A lysine on a strand of the target, a Cyanovirin-N domain-containing protein from Nectriaceae, is the meeting point for aromatic side chains from both halves of an antibody Fv. An isoleucine, a proline and a tyrosine offer nonpolar surface nearby, while glutamates and an arginine give other parts of the site a charged character. Every structure and binding effect described here is predicted by computation, not measured.

Target sequence: MAFSQSSRNVRLENHTLYADCLEEDNKTWHPTQMDLDRVLGNIDGSFQWGKKAFSKSARNIALEGDSVLKASLENEVGTYGPNQQVNLDEHIANINGELKPYKIN

Starting Fv: VH: EVQLVQSGAEVKKPGSSVKVSCKASGGTSRYYEMSWVRQAPGQGLEWMGGIFLNFWFTNYAQKFQGRVTITADESTSTAYMELSSLRSEDTAVYYCARIPLTSSDDSDSWGQGTLVTVSS VL: NFMLTQPHSVSESPGKTVTISCTRSSGNIGRSRVYWYQQRPGSAPTTVIYRNNKRPSGVPDRFSGSIDSSSNSASLTISGLKTEDEADYYCQSYDSATYISVFGGGTKLTVL

Predicted structure:
């Protein structure tokens, strides 16, 4: 189910993940995207799946490789600590050429 | 072929809630969306929201955010749409639609529709 | 979000070909998929095209769908028109980043 194993041209622009995802025909690469702010939040300086809008309290948002999201996140006292990271393959899947959130709850 | 059978028509008062069910029979796909679409008299189709089965993920149109709740019970193959704080403009036929996400199923299915009338 | 614009009505004679357009106001139509539904009066919609250009089982091959990225639009084409094709037709697509869906306003097809 890990999306990165069947996707190419993976990139991040702001909080939107872009990829060309391989369809079930094993021939077609469908260009698609996913807004990570719909599935990730920031709870006291840490990424949290199932929450929202992590980017509103994040700095230095970047993607390492095809699947590791990195950012400095504001904690509950308003300071930004060292970069946190989360592996997007944990809860994002490629389903027939489209990025879908997966097993977040 | 998947068949979708919805619960019967309802007459509701303003301010109340309605919960419409949609029971699926047939179909083998593990990955599908159950969407809810309404149609007011003489009007077009309006998407309300959907639930992505086996992902436990829901989406709602902004217009209905906070008033609509879409759920599913996989043990009974039944999806539900609950709309609260009903108004007269919520009078419509409510449809469920099953949209397969994988190539193992080749067709979408639509329920027969459920008329919800909101009157004072 | 975005809108999908369809002509309000189209008409054509039996045996001819009609094309119904569906133009997306913003975002890239090629990063999502388009669905087409037929609805006869008093009936539930039925799907005639899914995932841009695919036909469900039982839909005649005279129905076809296409995407034009340059005009940010989709088209439903019905060749060999029959009187039974007279119906309302809706396109649907979604925001590829959020999967929030939108329907077009619908097109009434009259077969003269």
């Amino acid at each position: 189910m890990a999306f990165s194993q069947s996707s190419r041209n993976v990139r991040l622009e702001n909080h939107t993940l872009y990829a060309d995802c391989l369809e079930e025909d094993n021939k077609t690469w469908h260009p698609t995207q996913m807004d990570l702010d719909r599935v990730l939040g920031n709870i006291d300086g840490s990424f949290q799946w199932g929450k929202k809008a992590f980017s509103k309290s994040a700095r230095n948002i970047a993607l390492e490789g095809d699947s590791v999201l990195k950012a400095s996140l504001e904690n509950e006292v308003g300071t930004y600590g060292p970069n946190q990271q989360v592996n997007l393959d944990e809860h994002i899947a490629n389903i027939n050429g489209e990025l879908k959130p997966y097993k977040i709850n | 072929e998947v068949q979708l059978v919805q619960s019967g028509a309802e007459v509701k008062k303003p301010g109340s809630s309605v919960k419409v069910s949609c029971k699926a029979s047939g179909g083998t796909s593990r990955y599908y969306e159950m969407s809810w679409v309404r149609q007011a008299p003489g009007q077009g189709l309006e998407w309300m929201g959907g639930i992505f089965l086996n992902f436990w993920f829901t989406n709602y149109a902004q217009k209905f955010q906070g008033r609509v709740t879409i759920t599913a019970d996989e043990s009974t193959s039944t999806a539900y749409m609950e709309l609260s704080s009903l108004r007269s403009e919520d009078t419509a036929v409510y449809y469920c639609a099953r949209i397969p996400l994988t190539s193992s199923d080749d067709s979408d299915s639509w329920g027969q529709g459920t008329l919800v009338t909101v009157s004072s | 979000n975005f809108m999908l614009t369809q002509p309000h009505s189209v008409s054509e004679s039996p045996g001819k070909t009609v094309t119904i357009s569906c133009t997306r106001s913003s975002g890239n139509i090629g990063r999502s998929r388009v669905y087409w539904y037929q609805q006869r009066p008093g009936s539930a919609p039925t799907t005639v095209i899914y995932r841009n250009n695919k036909r469900p089982s039982g839909v005649p091959d005279r129905f076809s769908g296409s995407i034009d990225s340059s005009s940010n639009s989709a088209s439903l084409t019905i060749s060999g028109l029959k009187t039974e094709d007279e119906a309302d037709y809706y396109c649907q697509s979604y925001d590829s980043a959020t999967y929030i869906s939108v329907f077009g306003g619908g097109t009434k097809l009259t077969v003269l």

Numbering is sequential along each chain and follows no antibody scheme. Each variant is built on the best design so far, called the incumbent.

## Variant 1

The first substitutions are heavy-chain Y31F/T102E. The tyrosine, in CDR-H1, only grazes target M1, and the threonine, in CDR-H3, rests against target E24. Judged against the starting design, the pair confers improved predicted binding, and the variant becomes the incumbent.

Heavy-chain F31 lies against target I95 and Y102, a patch that plausibly suits a ring without a hydroxyl. Heavy-chain E102 sits near the like-charged target E24, which offers no obvious benefit, but the two effects cannot be separated.

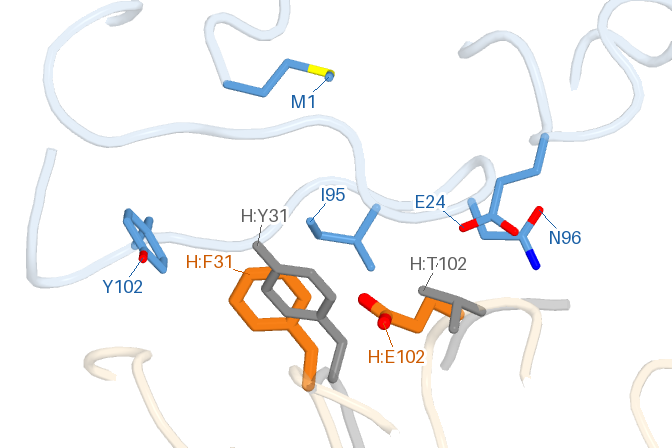
Heavy-chain Y31F/T102E, with old side chains gray, new ones orange, and target M1, E24, I95, N96 and Y102 blue. Only one of the repeated predictions is pictured each time, with dashes for its possible hydrogen bonds; the discussion ignores those that don't recur across predictions.

## Variant 2

Heavy-chain F52D/W56I/L101H is combined with light-chain R33G. Heavy-chain F52 touches target K100, W56 nestles among target residues including W49, H91 and P101, and L101 skims the surface. Light-chain R33 forms salt bridges with target E23 and E98. The binder bearing these substitutions is predicted to stick far worse than the incumbent.

No reliable binding arrangement emerges. Removing aromatic packing and charge pairing together is a likely cause.

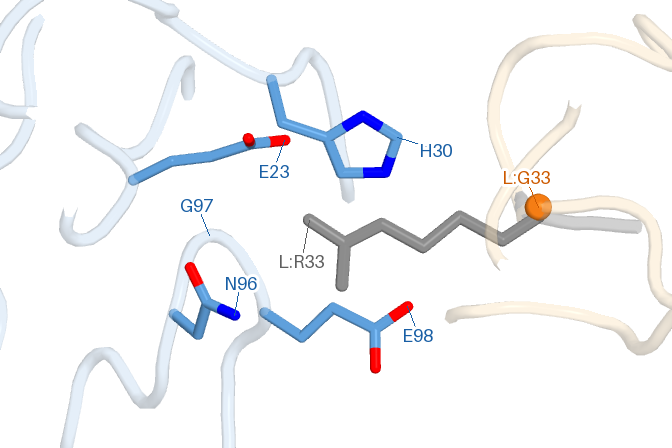
Light-chain R33G, with the variant laid onto the earlier pose, beside target E23, H30, N96 and E98.

## Variant 3

Heavy-chain E102T, reverting the glutamate near target E24, accompanies light-chain R31K. The CDR-L1 arginine lies across target Y18, P31 and T32 and hydrogen-bonds to Q33 and the T32 backbone. When modeled, the pair appears to impair binding.

The threonine again touches target E24. The lysine retains packing only with target P31 and remains near the positively charged target R11. Either substitution could be responsible, and the contacts do not settle which.

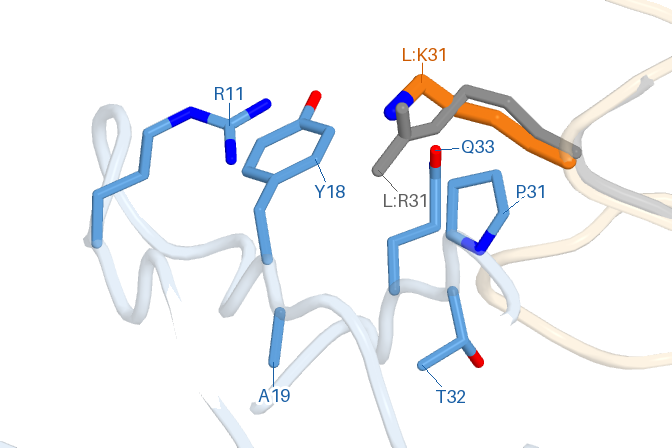
Light-chain R31K with target R11, Y18, P31, T32 and Q33.

## Variant 4

Heavy-chain F31W/N54W/S103K comes with light-chain S32Y. Heavy-chain F31 and N54 both touch target Y102, heavy-chain S103 hydrogen-bonds to target E24, and light-chain S32 brushes target H30. Relative to the incumbent, the set confers greatly diminished predicted binding.

The Fv cannot be placed with confidence. Every substitution adds bulk, so crowding is a reasonable guess.

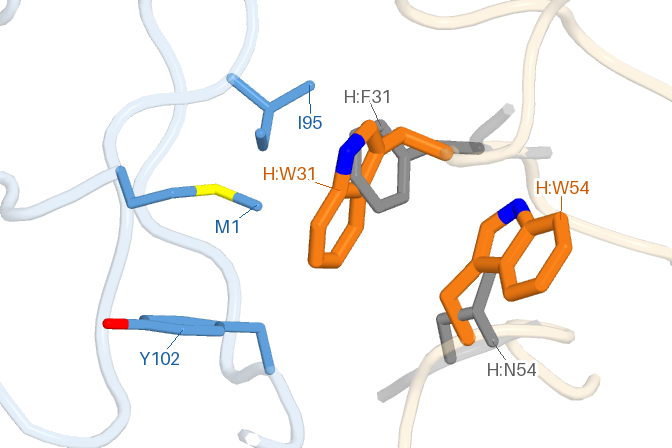
Heavy-chain F31W/N54W with target M1, I95 and Y102.

## Variant 5

Heavy-chain N59Y replaces a hydrogen-bond partner of target R38, and light-chain R31H replaces the arginine lying along target P31 to Q33. The resulting binder is expected to stick worse than the incumbent.

The tyrosine scarcely reaches target R38, and the histidine touches only target P31. Losing the polar link to R38 may contribute, although that change is not tested alone.

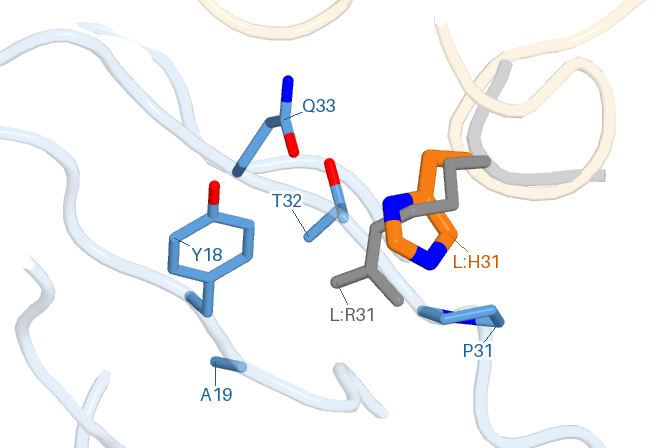
Light-chain R31H with target Y18, P31, T32 and Q33.

## Variant 6

Heavy-chain N59D/L101F alters the same asparagine and a CDR-H3 leucine in glancing contact with target I95, N96 and K100. In the model, the pair appears to leave binding essentially unaffected, and the incumbent stays.

The aspartate forms a salt bridge with target R38. The new phenylalanine meets target K100, and its backbone hydrogen-bonds to target N96. Heavy-chain F55, however, loses target I95, so gains and losses may cancel.

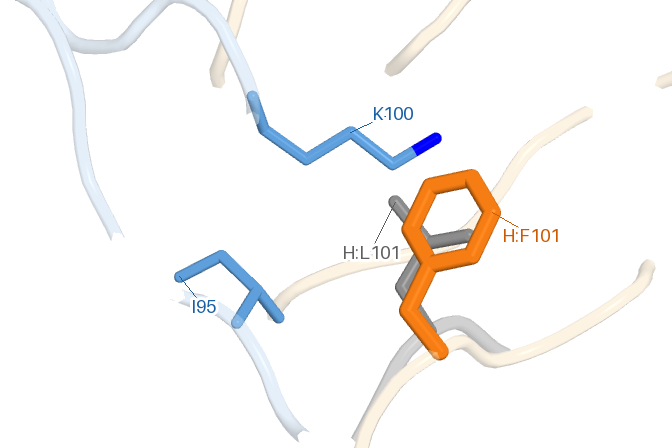
Heavy-chain L101F with target I95 and K100.

## Variant 7

Heavy-chain F52Y/F57L/T58E, all in CDR-H2, joins light-chain R31T. Heavy-chain F52 touches target K100, F57 covers target M34, V39 and P101, and T58 grazes target R38. The light-chain arginine still bonds to target T32 and Q33. Judged against the incumbent, the combination confers improved predicted binding and is carried forward.

Heavy-chain Y52 keeps target K100, and L57 keeps target P101. The backbones of heavy-chain E58 and light-chain T98 now hydrogen-bond to target R38, which may underlie the gain. Light-chain T31 makes only faint contact, so the former arginine's network is dispensable in this setting.

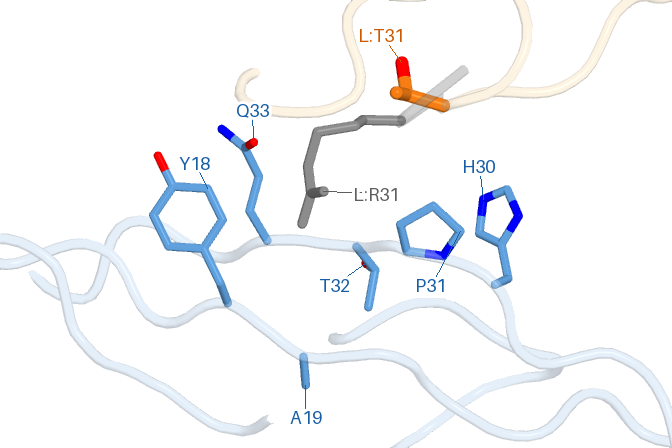
Light-chain R31T with target Y18, H30, P31, T32 and Q33.

## Variant 8

Heavy-chain R30K/W56R changes an arginine with no steady contact and a tryptophan set among target W49, G50, H91, P101, Y102 and K103, its backbone bonded to that of P101. The binder bearing this pair is predicted to stick far worse than the incumbent.

Neither new residue engages the target steadily, and neighboring heavy-chain F55 and L57 lose packing. The tryptophan's removal is the likelier cause, since a flexible, charged arginine is a poor stand-in for a broad ring.

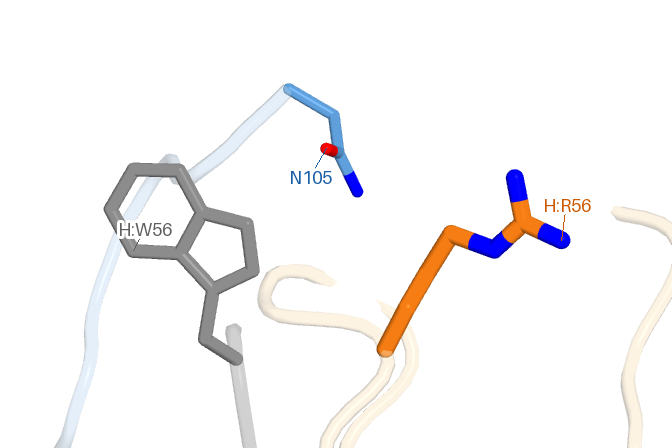
Heavy-chain W56R, with the old binder laid onto the new pose, beside target N105.

## Variant 9

In heavy-chain F31I/N59E, the outgoing phenylalanine touches target M1, I95 and Y102, and the asparagine bonds to target R38. When modeled, the pair appears to impair binding severely.

The glutamate forms a salt bridge with target R38, but the isoleucine finds no lasting contact, and heavy-chain Y52, N54 and F55 all lose packing. The ring at heavy-chain 31 may help seat CDR-H2.

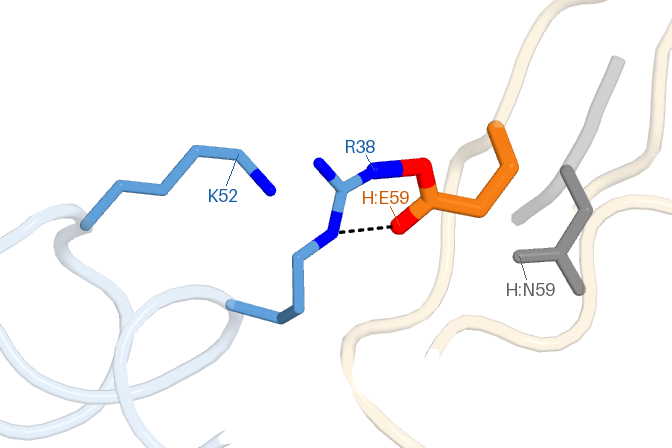
Heavy-chain N59E with target R38 and K52.

## Variant 10

Heavy-chain F31V/N59D revisits those positions, facing target I95 and Y102 on one hand and R38 on the other. Compared with the incumbent, it confers greatly diminished predicted binding.

The aspartate pairs with target R38 and K52, yet the valine is disengaged and the same CDR-H2 contacts vanish. Because heavy-chain N59D is tolerated in variant 6, albeit in different company, suspicion falls on the missing ring.

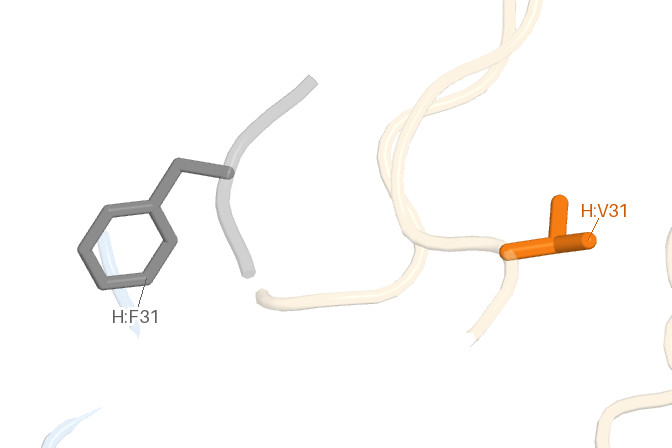
Heavy-chain F31V, with the old binder laid onto the new pose and no target residue close enough to draw.

## Variant 11

Heavy-chain R30T/S103V is paired with light-chain R33Y/S96G. Heavy-chain R30 has no steady partner, while S103 hydrogen-bonds to target E24. Light-chain R33 bridges target E23 and E98, and light-chain S96 brushes target Q33. This binder is expected to stick far worse than the incumbent.

Neither new heavy-chain residue holds the target, and the glycine merely skims it. The tyrosine hydrogen-bonds to target E23 and lies against H30 and E98, but offers no positive charge. The loss of polar pairing with the target's glutamates probably matters.

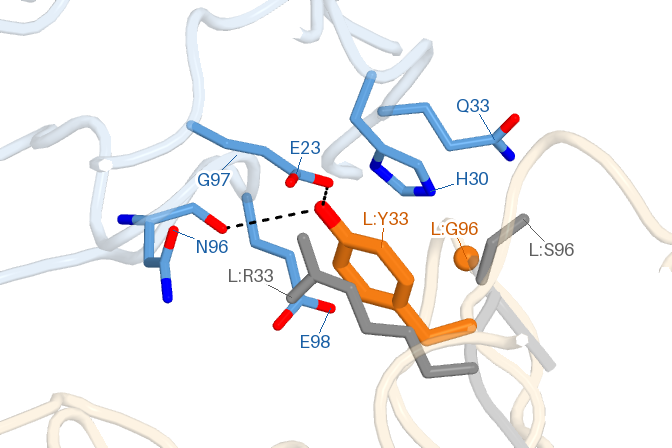
Light-chain R33Y/S96G with target E23, H30, Q33, N96 and E98.

## Variant 12

Heavy-chain L101I changes a leucine resting on target K100, and light-chain Y99H changes a CDR-L3 tyrosine bonded to the backbone of target L99. In the model, the pair appears to impair binding.

The isoleucine touches target I95 and K100, while the histidine packs against and hydrogen-bonds to K100. These contacts may not repay the lost bond to the target backbone.

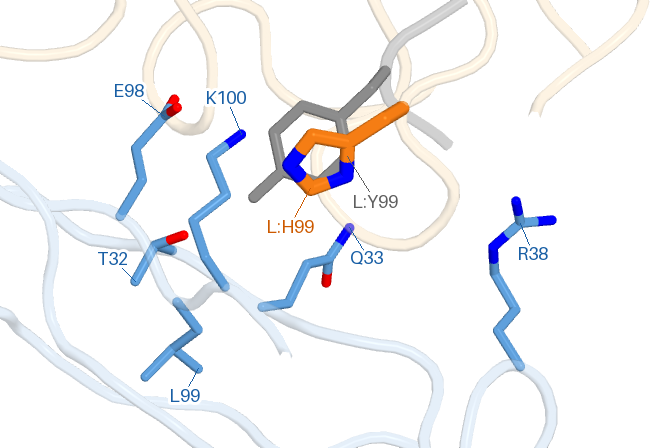
Light-chain Y99H with target Q33, R38, E98, L99 and K100.

## Variant 13

Heavy-chain F31Y/E102T restores the starting residues where phenylalanine touches target M1, I95 and Y102 and glutamate abuts target E24. Judged against the incumbent, the reversion confers greatly diminished predicted binding.

The threonine touches target E24, but the tyrosine has no steady contact. Heavy-chain N54 loses target Y102 and K103, and heavy-chain F55 loses target I95. The resemblance to variants 9 and 10 suggests a specific preference for phenylalanine, though the glutamate may also contribute.

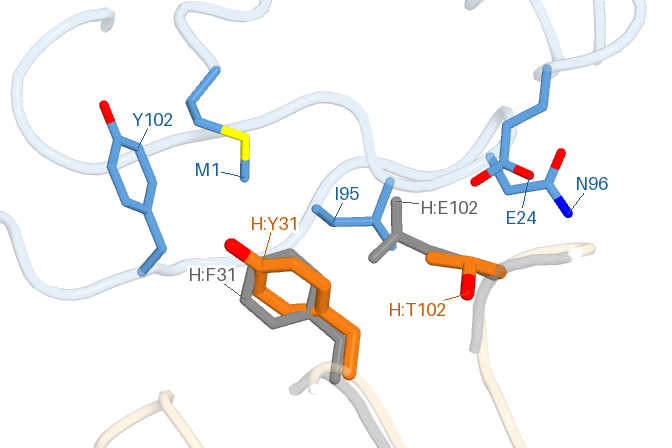
Heavy-chain F31Y/E102T with target M1, E24, I95, N96 and Y102.

## Variant 14

Heavy-chain Y52F removes a hydroxyl from the ring on target K100, and light-chain I100V shortens a CDR-L3 residue with no steady target contact. The binder bearing both is predicted to stick better than the incumbent and replaces it.

The phenylalanine still meets target K100, and the valine remains unengaged. The contacts do not explain the gain.

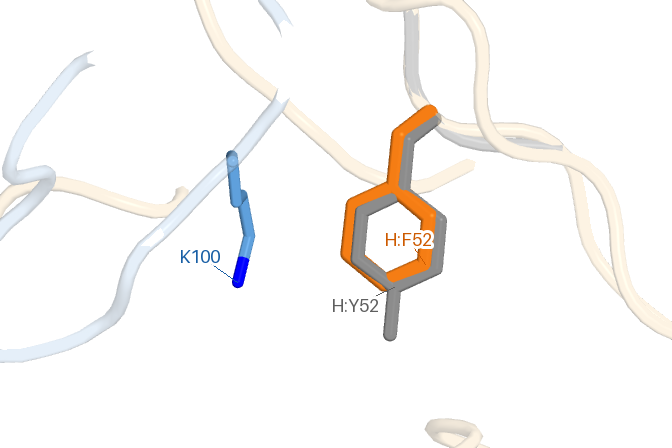
Heavy-chain Y52F with target K100.

## Variant 15

Heavy-chain N59V/L101D accompanies light-chain G30S/A97Q. Heavy-chain N59 bonds to target R38, and L101 lies on target I95 and K100. Light-chain G30 grazes target H30, and A97 touches target Q33. When modeled, the set appears to impair binding severely.

No dependable complex is obtained. Placing a charge against target I95 and removing a partner of R38 are both plausible causes.

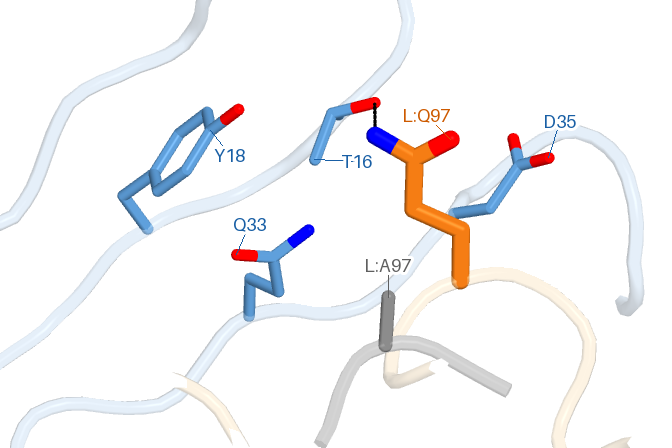
Light-chain A97Q with target T16, Y18, Q33 and D35.

## What the target asks of a binder

The best design is variant 14, predicted to bind far better than the start. It carries heavy-chain Y31F/F57L/T58E/T102E and light-chain R31T/I100V.

Final Fv: VH: EVQLVQSGAEVKKPGSSVKVSCKASGGTSRFYEMSWVRQAPGQGLEWMGGIFLNFWLENYAQKFQGRVTITADESTSTAYMELSSLRSEDTAVYYCARIPLESSDDSDSWGQGTLVTVSS VL: NFMLTQPHSVSESPGKTVTISCTRSSGNIGTSRVYWYQQRPGSAPTTVIYRNNKRPSGVPDRFSGSIDSSSNSASLTISGLKTEDEADYYCQSYDSATYVSVFGGGTKLTVL

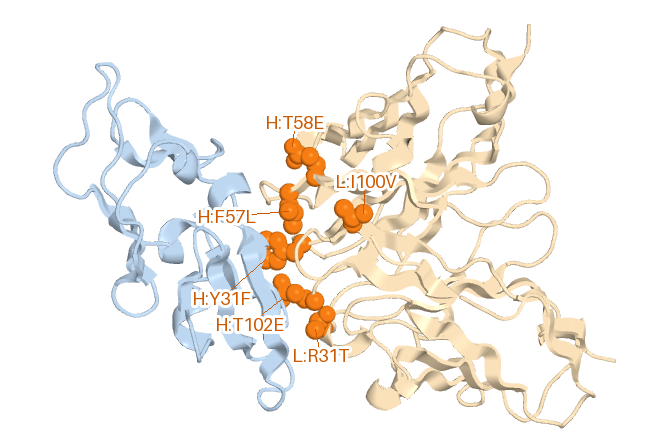
The whole final complex, with the target pale blue, the binder pale orange and side chains that differ from the start as orange spheres.

The predictions favor a nonpolar core over target I95, K100, P101 and Y102. The heavy chain supplies it with phenylalanines at 31, 52 and 55, leucines at 57 and 101, and a tryptophan at 56 that also reaches target W49 and H91.

Around that core, they favor specific polar partners. Light-chain R33 pairs with target E23 and E98, heavy-chain S103 bonds to target E24, and light-chain Y94 and Y99 bond to target E98 and the L99 backbone, respectively. Target R38 is held by heavy-chain N59 and by backbone groups from both chains. Heavy-chain E102 is retained despite the like charge nearby, and its own contribution is unresolved.

The predictions argue against replacing heavy-chain F31 with tyrosine or a small branched residue, giving up heavy-chain W56 or light-chain R33, and enlarging several interface residues at once, although all of this evidence comes from combined substitutions. A new salt bridge to target R38 is not expected to make up for lost aromatic packing.